# Side-chain preferences of a minibinder against ribosomal protein uL23

The target was uL23, a protein of the large ribosomal subunit. Its site combined a largely nonpolar surface, formed by helices and strands, with neighbouring loops and the C-terminal tail.

Target sequence: MKPLHEILKRPLVTEKTVQQEGEAQVVAFEVKREANKVEIKKAVEQAFEVKVKNVNTVLVAGKVKRLGRTYGKRSNWKKAYVTLAEGSSIDLFGV

Starting 69-residue minibinder: PSPEELIREIRSLLDRMNPVQREDGIFIVSMHMDFFEMYLRQKGLPPTPRVIAHMLRATKRHLRRLLNQ

Structure prediction before any mutation:
């Protein structure tokens, strides 16, 4: 299996992250563009010791940004919405 | 245990890992901290010692399992 940092980049804020306690938790991540759903599922399960029910990915268009006297476009990036299995949650956040 | 004690224990676990495990261990700690910070900000909750300790206990437990693989 690839190292975790070759799959996951960082967690992202979502509206659904805090919708309901006791229901299936949905967490969003920025992931490597090359990462597929199977890799993302395994990486999240390893990083947080949870069971993942489903992964949905979307490619997000990079913003165009001025970089000094030129323009640069940030690379497109991949967002993953990870649904935890029913009864599974990321325990370190049970506050 | 206090957050400071838990941080020391986490560092001790990382120090006992071989280089490959330690790379994953360090990444796991970083990812947990980023996720924790995001979660508290989203909930509008302050990072009290009790909340920090709860999160660090979970991270320590994970690293212990990684070390014992």
């Amino acid at each position: 299996m690839k190292p975790l940092h070759e799959i996951l980049k960082r967690p992202l804020v979502t509206e659904k992250t805090v919708q309901q306690e006791g229901e299936a938790q949905v967490v969003a991540f920025e992931v490597k563009r090359e990462a597929n759903k199977v890799e993302i599922k395994k990486a999240v399960e390893q990083a947080f010791e949870v069971k993942v029910k489903n992964v949905n990915t979307v490619l997000v268009a990079g913003k165009v940004k001025r970089l000094g006297r030129t323009y640069g476009k940030r690379s497109n990036w991949k967002k993953a919405y990870v649904t935890l299995a029913e009864g599974s949650s990321i325990d370190l956040f049970g506050v | 245990p206090s957050p400071e004690e838990l941080i020391r224990e986490i560092r001790s676990l990382l120090d006992r890992m071989n280089p490959v495990q330690r790379e994953d261990g360090i990444f796991i700690v970083s990812m947990h901290m980023d996720f924790f910070e995001m979660y508290l900000r989203q909930k509008g909750l302050p990072p009290t010692p009790r909340v920090i300790a709860h999160m660090l206990r979970a991270t320590k437990r994970h690293l212990r399992r990684l070390l014992n693989q």

All structures and binding outcomes reported here were computed, and none was measured. Each trial was made on and compared with the incumbent, the best design up to that point.

## Helix 3 and the edges of the site

Trial 1 made His54Phe in binder helix 3, where the histidine lay against target Leu92. The edit was predicted to be neutral for binding and was not kept. The phenylalanine rested on target Phe93 instead, and binder His32 lost touch with target Leu92, suggesting an exchange of contacts with no net gain.

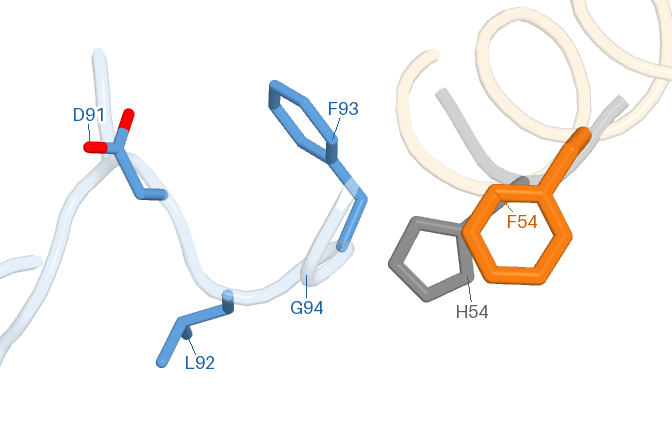
His54Phe beside target Asp91, Leu92, Phe93 and Gly94, with the old side chain gray, the new one orange and target residues blue. In every panel, a dashed line is a polar contact in that particular model; only those that persist from model to model count as bonds in the text.

Trial 2 made Tyr39Gln+His62Val. In helix 2, the tyrosine had touched target Phe93 and Val95; in helix 3, the histidine had met target Glu49 and hydrogen-bonded to the backbone of target Gln46. The prediction was a probable improvement, and this variant became the incumbent. The glutamine retained the Phe93 contact and bonded to the target backbone at Ile90 and Leu92, while the valine sat against target Ala47 and Glu49. An amide may suit the tail's exposed backbone, but neither edit was tested alone.

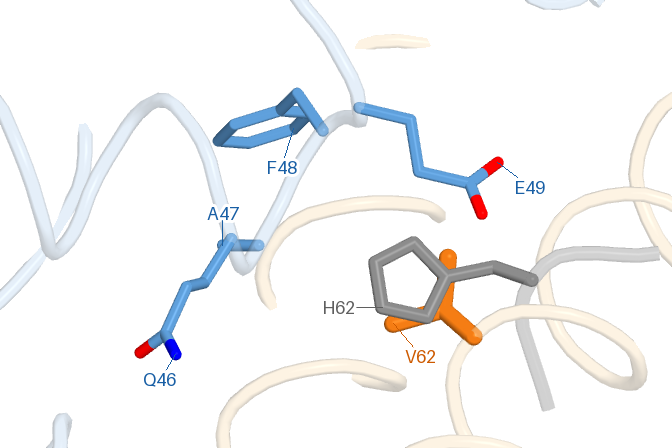
His62Val with target Gln46, Ala47, Phe48 and Glu49.

Trial 3, Asp24Tyr, replaced a helix 2 aspartate that touched target Pro3 and Leu4 and hydrogen-bonded to the target's Leu4 and His5 backbone and His5 side chain. With this edit, recognition was expected to deteriorate, so the incumbent stood. The tyrosine touched target Leu4 and bonded to target Gln46, but the original hydrogen bonds were gone. A small carboxylate probably caps the start of the target helix in a way that a bulky ring cannot.

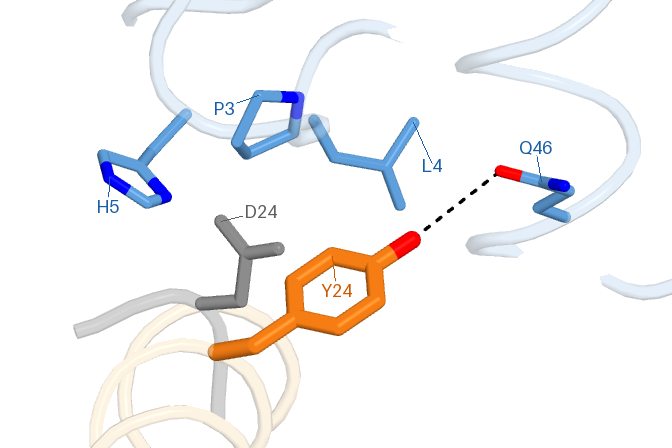
Asp24Tyr with target Pro3, Leu4, His5 and Gln46.

Trial 4, Gln39Arg, changed the glutamine that bonded to the target backbone at Ile90 and Leu92. Modelled binding was neither tighter nor looser, and glutamine stayed. The arginine touched target Phe93 without either bond, implying that those bonds were dispensable, at least with another long polar residue in place.

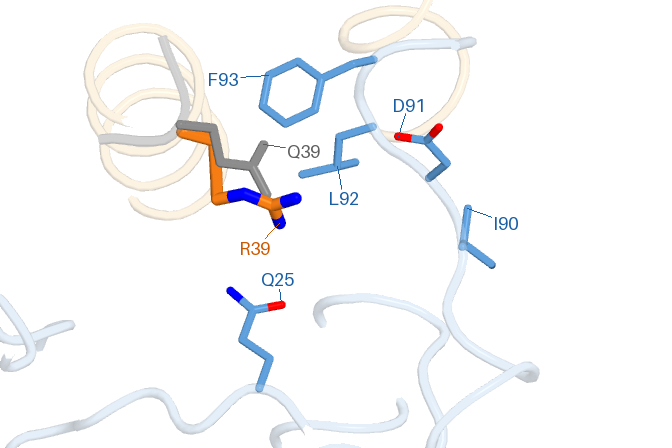
Gln39Arg with target Gln25 and Ile90 through Phe93.

Trial 5 made His54Tyr, at a histidine that now touched target Phe93 and bonded to its backbone. The edit rated as neutral for predicted binding and was set aside. The tyrosine spread over target Leu92, Phe93 and Gly94 without that bond. As with phenylalanine, one ring seemed to serve about as well as another.

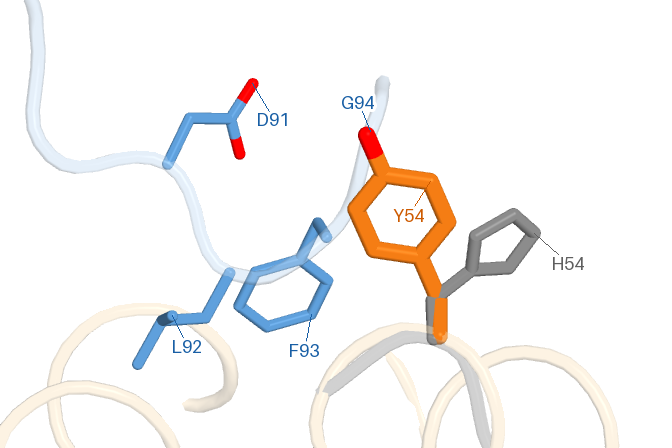
His54Tyr with target Asp91 through Gly94.

## Helix 2 and the adjoining loop

Trial 6, Ile28Phe, enlarged a helix 2 residue resting on target Leu4. The computed result was a probable impairment, and isoleucine was retained. The ring reached target Ala47 as well as Leu4, but binder Val20 parted from target Pro3, and binder Met31 replaced Phe35 against target Phe29. The added bulk may have disturbed the seating of the helix.

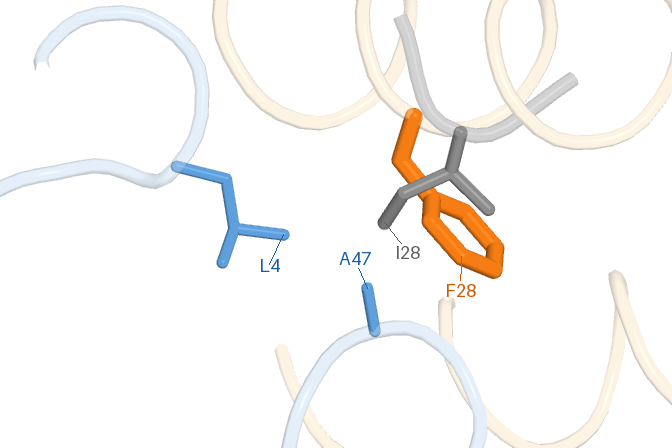
Ile28Phe with target Leu4 and Ala47.

Trial 7, Leu45Ile, altered a binder loop residue that only grazed target Phe93. Recognition was predicted to continue essentially unaltered, and leucine remained. The isoleucine made fuller contact with the same ring, apparently too peripheral a gain to matter.

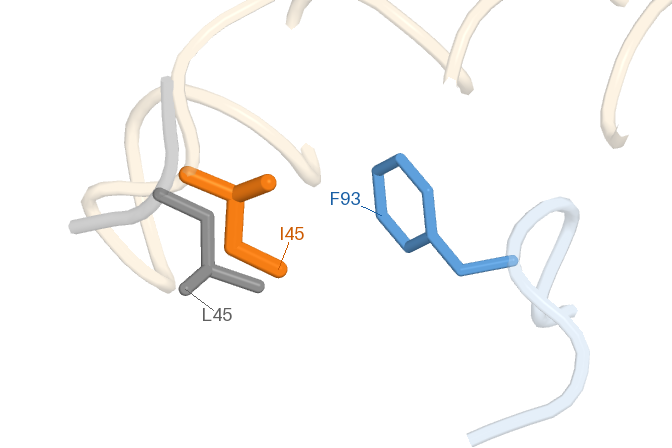
Leu45Ile with target Phe93.

Trial 8 made Gln42Tyr late in helix 2, where the glutamine brushed target Thr17. The variant was expected to bind about as tightly as the incumbent and was not adopted. The tyrosine lay on target Val18, an outlying contact that seemed to offer little.

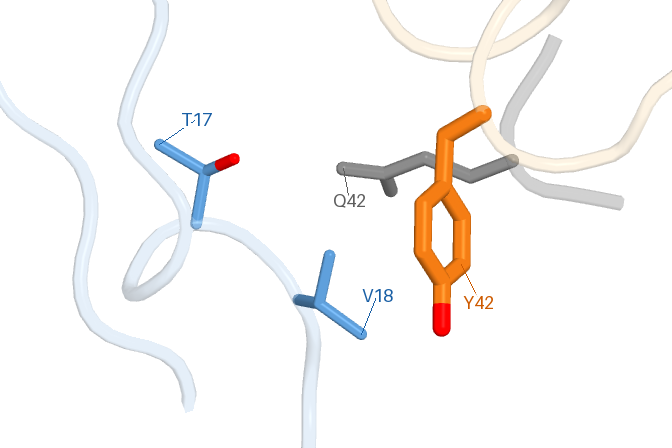
Gln42Tyr with target Thr17 and Val18.

## The middle of helix 2

Trial 9 made His32Val+Met38Arg. The histidine had bonded to the backbone of target Ala47 and nestled against target Phe48 and Leu92; the methionine had touched target Val13. The pair was a heavy loss for predicted binding and was rejected. The complex could not be modelled reliably, leaving the new contacts unknown. Valine cannot supply the histidine's hydrogen bond, and arginine would bring charge to a nonpolar contact, so either or both could have been responsible.

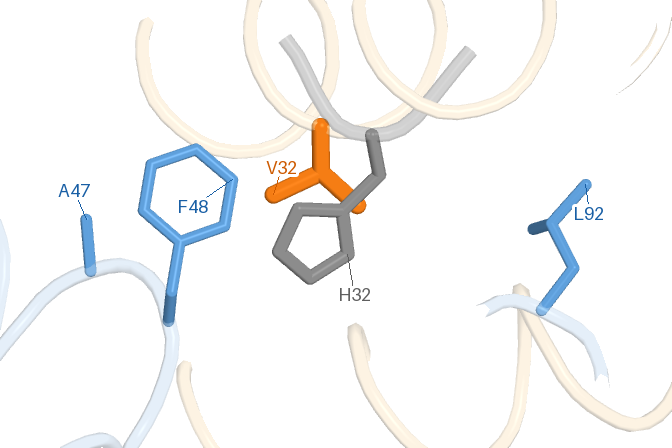
His32Val with target Ala47, Phe48 and Leu92.

Trial 10, Phe35Asp, replaced a ring seated among target Pro11, Val27, Phe29, Phe48 and Ile90. The prediction was a severe impairment, and phenylalanine stayed. No dependable binding geometry emerged. Aspartate would presumably leave this hydrophobic pocket underfilled while burying a charge without a partner.

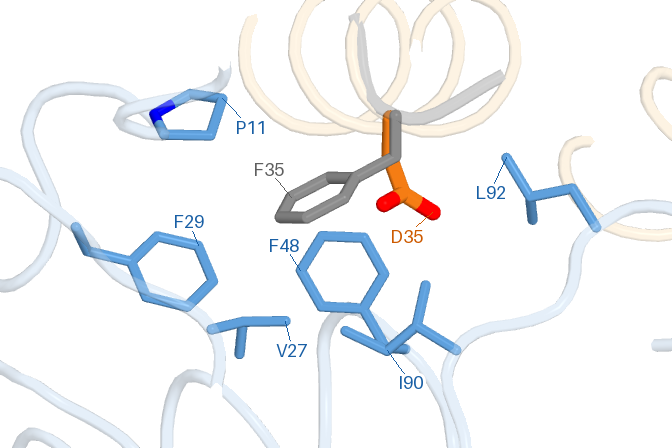
Phe35Asp, superimposed on the earlier design's pose, with target Pro11, Val27, Phe29, Phe48, Ile90 and Leu92.

Trial 11, Phe27Leu, changed a ring lying across target Leu4, His5, Leu8 and Lys9. Recognition was predicted to improve greatly, and the variant became the incumbent. The leucine kept all of these partners except Lys9. Elsewhere, binder Met31 reached target Phe29 and binder Gln39 bonded to the backbone of target Phe93, while binder His54 and Met55 lost hydrogen bonds to the tail. The smaller aliphatic side chain may have let helix 2 settle more comfortably.

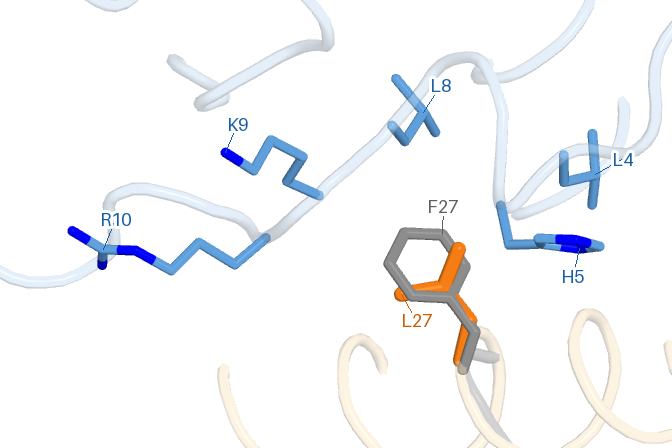
Phe27Leu with target Leu4, His5, Leu8, Lys9 and Arg10.

Trial 12, Asp34Ile, removed a charge next to target Pro11 and Val13. Computed binding was neither stronger nor weaker, and the edit was dropped. The isoleucine touched the same residues, suggesting that this position was exposed enough to accommodate either chemistry.

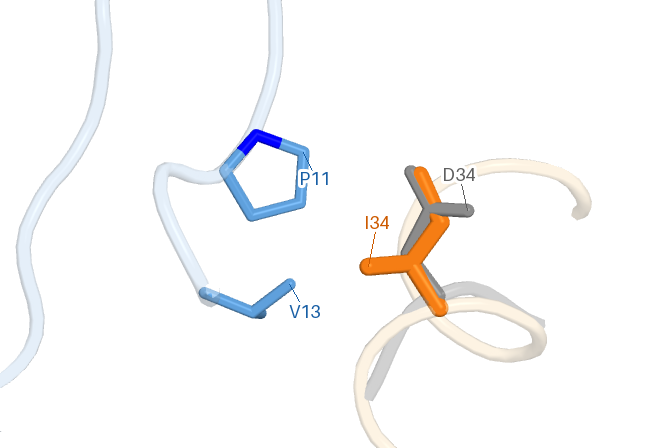
Asp34Ile with target Pro11 and Val13.

## The flanks of helix 2

Trial 13 made Asp24Asn+Gln39Phe. The aspartate had hydrogen-bonded to target Leu4 and His5, and the glutamine to the target backbone at Ile90, Leu92 and Phe93. The pair counted as a large loss for predicted binding and was discarded. The asparagine preserved the aspartate's contacts, whereas the phenylalanine touched target Phe93 with no backbone bonds, and binder Leu40, Lys43 and Leu45 all lost contact with that ring. Since arginine had been tolerated without the bonds, disrupted packing around the tail was a plausible cause, although the loss of charge at binder position 24 could not be excluded.

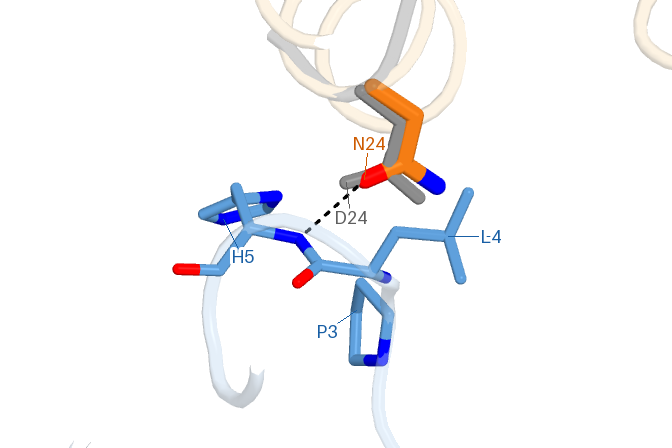
Asp24Asn with target Pro3, Leu4 and His5.

Trial 14 made Val20Thr early in helix 2, where the valine touched target Pro3. The modelled effect was probably negligible, and valine was retained. Threonine, similar in size and branching, kept the contact, so its hydroxyl appeared to make little difference.

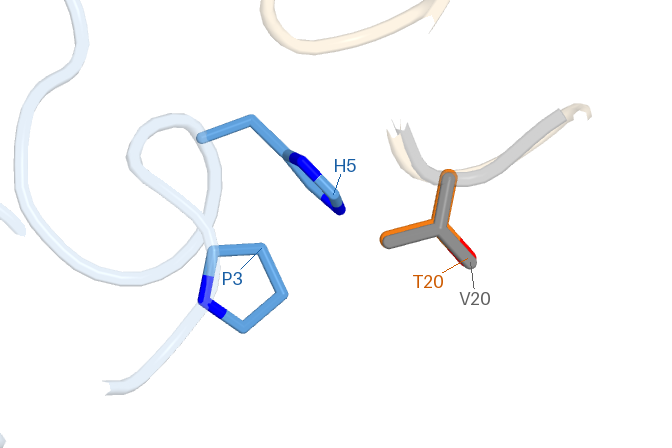
Val20Thr with target Pro3 and His5.

Trial 15, Leu40Ala, shortened a side chain that leaned on target Phe93. Recognition was expected to improve, and the variant became the incumbent. The alanine still touched that ring, while binder Lys43 and His54 gained bonds to the target backbone at Val95 and Asp91, respectively. Removing bulk may have given the tail room to lie more favorably between helices 2 and 3.

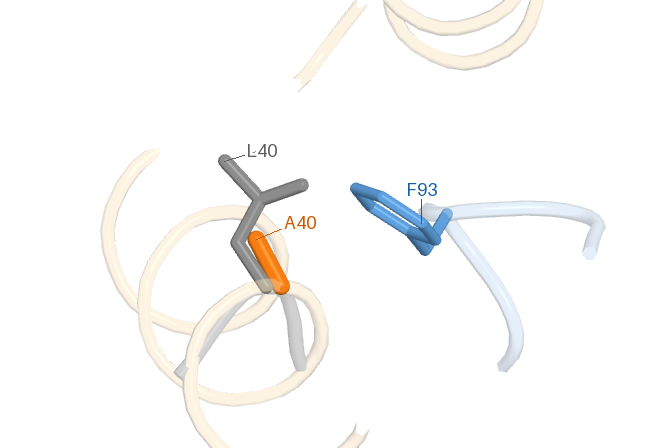
Leu40Ala with target Phe93.

Trial 16, Asp34Tyr, put a ring where the aspartate met target Pro11. Predicted affinity was about that of the incumbent, which stood. The tyrosine touched the same proline, while binder Met38 lost contact with target Val13. Together with the isoleucine variant, this pointed to a permissive position.

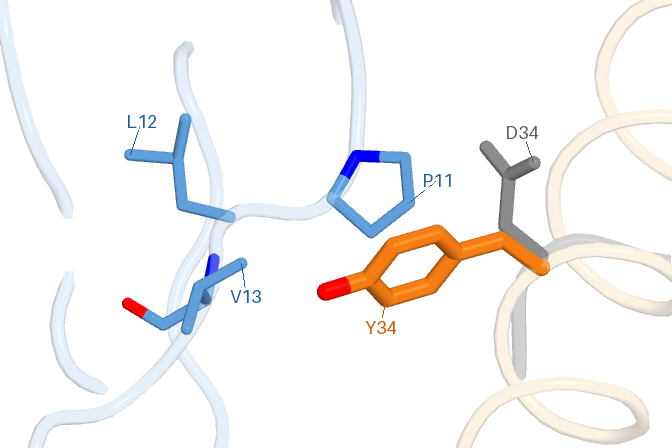
Asp34Tyr with target Pro11, Leu12 and Val13.

Trial 17, Glu23Tyr, replaced a glutamate lying against target His5. The edit was neutral for computed binding and was not carried forward. The tyrosine had the same partner, and an aromatic ring seemingly added nothing at this edge.

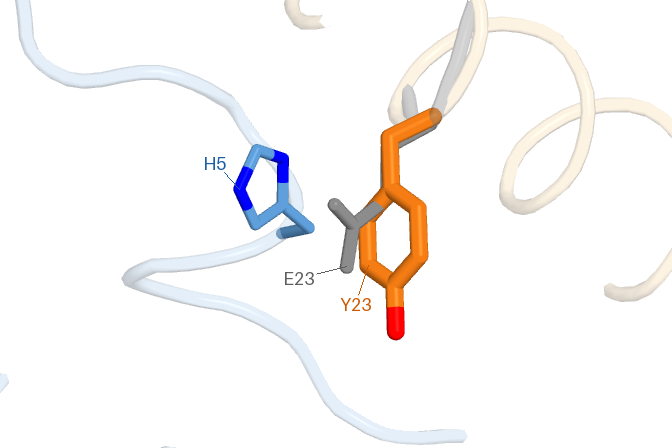
Glu23Tyr with target His5.

Trial 18, Lys43Arg, changed a lysine that touched target Phe93 and Val95 and bonded to the latter's backbone. The prediction was little or no change, and lysine stayed. The arginine kept the backbone bond and formed a salt bridge with target Asp91, while the hydrogen bond from binder His54 moved from target Asp91 to Leu92. Exposed salt bridges often yield little net energy, which may have applied here.

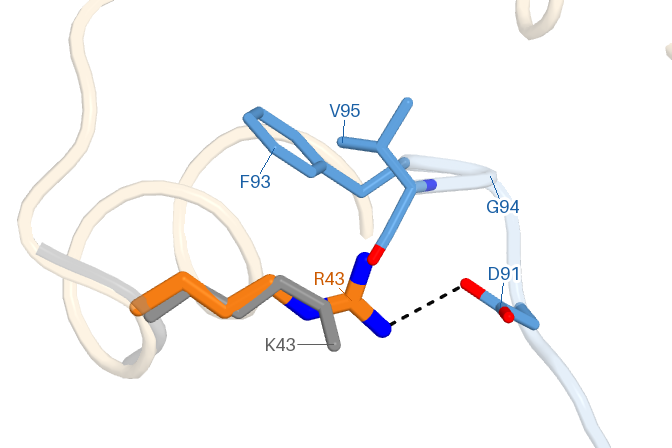
Lys43Arg with target Asp91, Phe93, Gly94 and Val95.

## The interface as a whole

The best design was that of trial 15, carrying Phe27Leu+Tyr39Gln+Leu40Ala+His62Val. It was predicted to bind far better than the starting design, and its interface was modelled with confidence.

Final sequence: PSPEELIREIRSLLDRMNPVQREDGILIVSMHMDFFEMQARQKGLPPTPRVIAHMLRATKRVLRRLLNQ

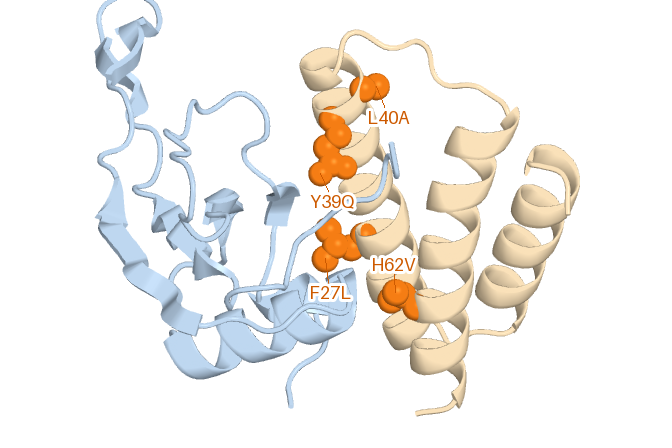
The final complex, with the target pale blue, the binder pale orange and side chains that differ from the start as orange spheres.

The predictions favored a hydrophobic core on binder helix 2. Binder Phe35 filled the pocket around target Pro11, Val27, Phe29, Phe48 and Ile90, with binder Met31 alongside. Binder His32, bonded to the backbone of target Ala47, and binder Met38 were best retained, although they were changed only together. Against the target's N-terminal helix, the preferred binder residues were aliphatic Leu27 and Ile28 and a small hydrogen-bond acceptor, Asp24.

At the target's tail, the predictions favored a flexible polar residue at binder position 39, either glutamine or arginine, followed by a small Ala40. Binder Val62 arrived with Gln39, so its own contribution remained unresolved. Binder positions 20, 23, 34, 42, 43, 45 and 54 accepted the substitutions tried without benefit.

The predictions disfavored a carboxylate at binder position 35 and aromatic rings at 24, 27 and 28, and probably at 39, where the evidence came from paired edits. Around the central phenylalanine, side chains of modest size generally suited this target at least as well as larger ones.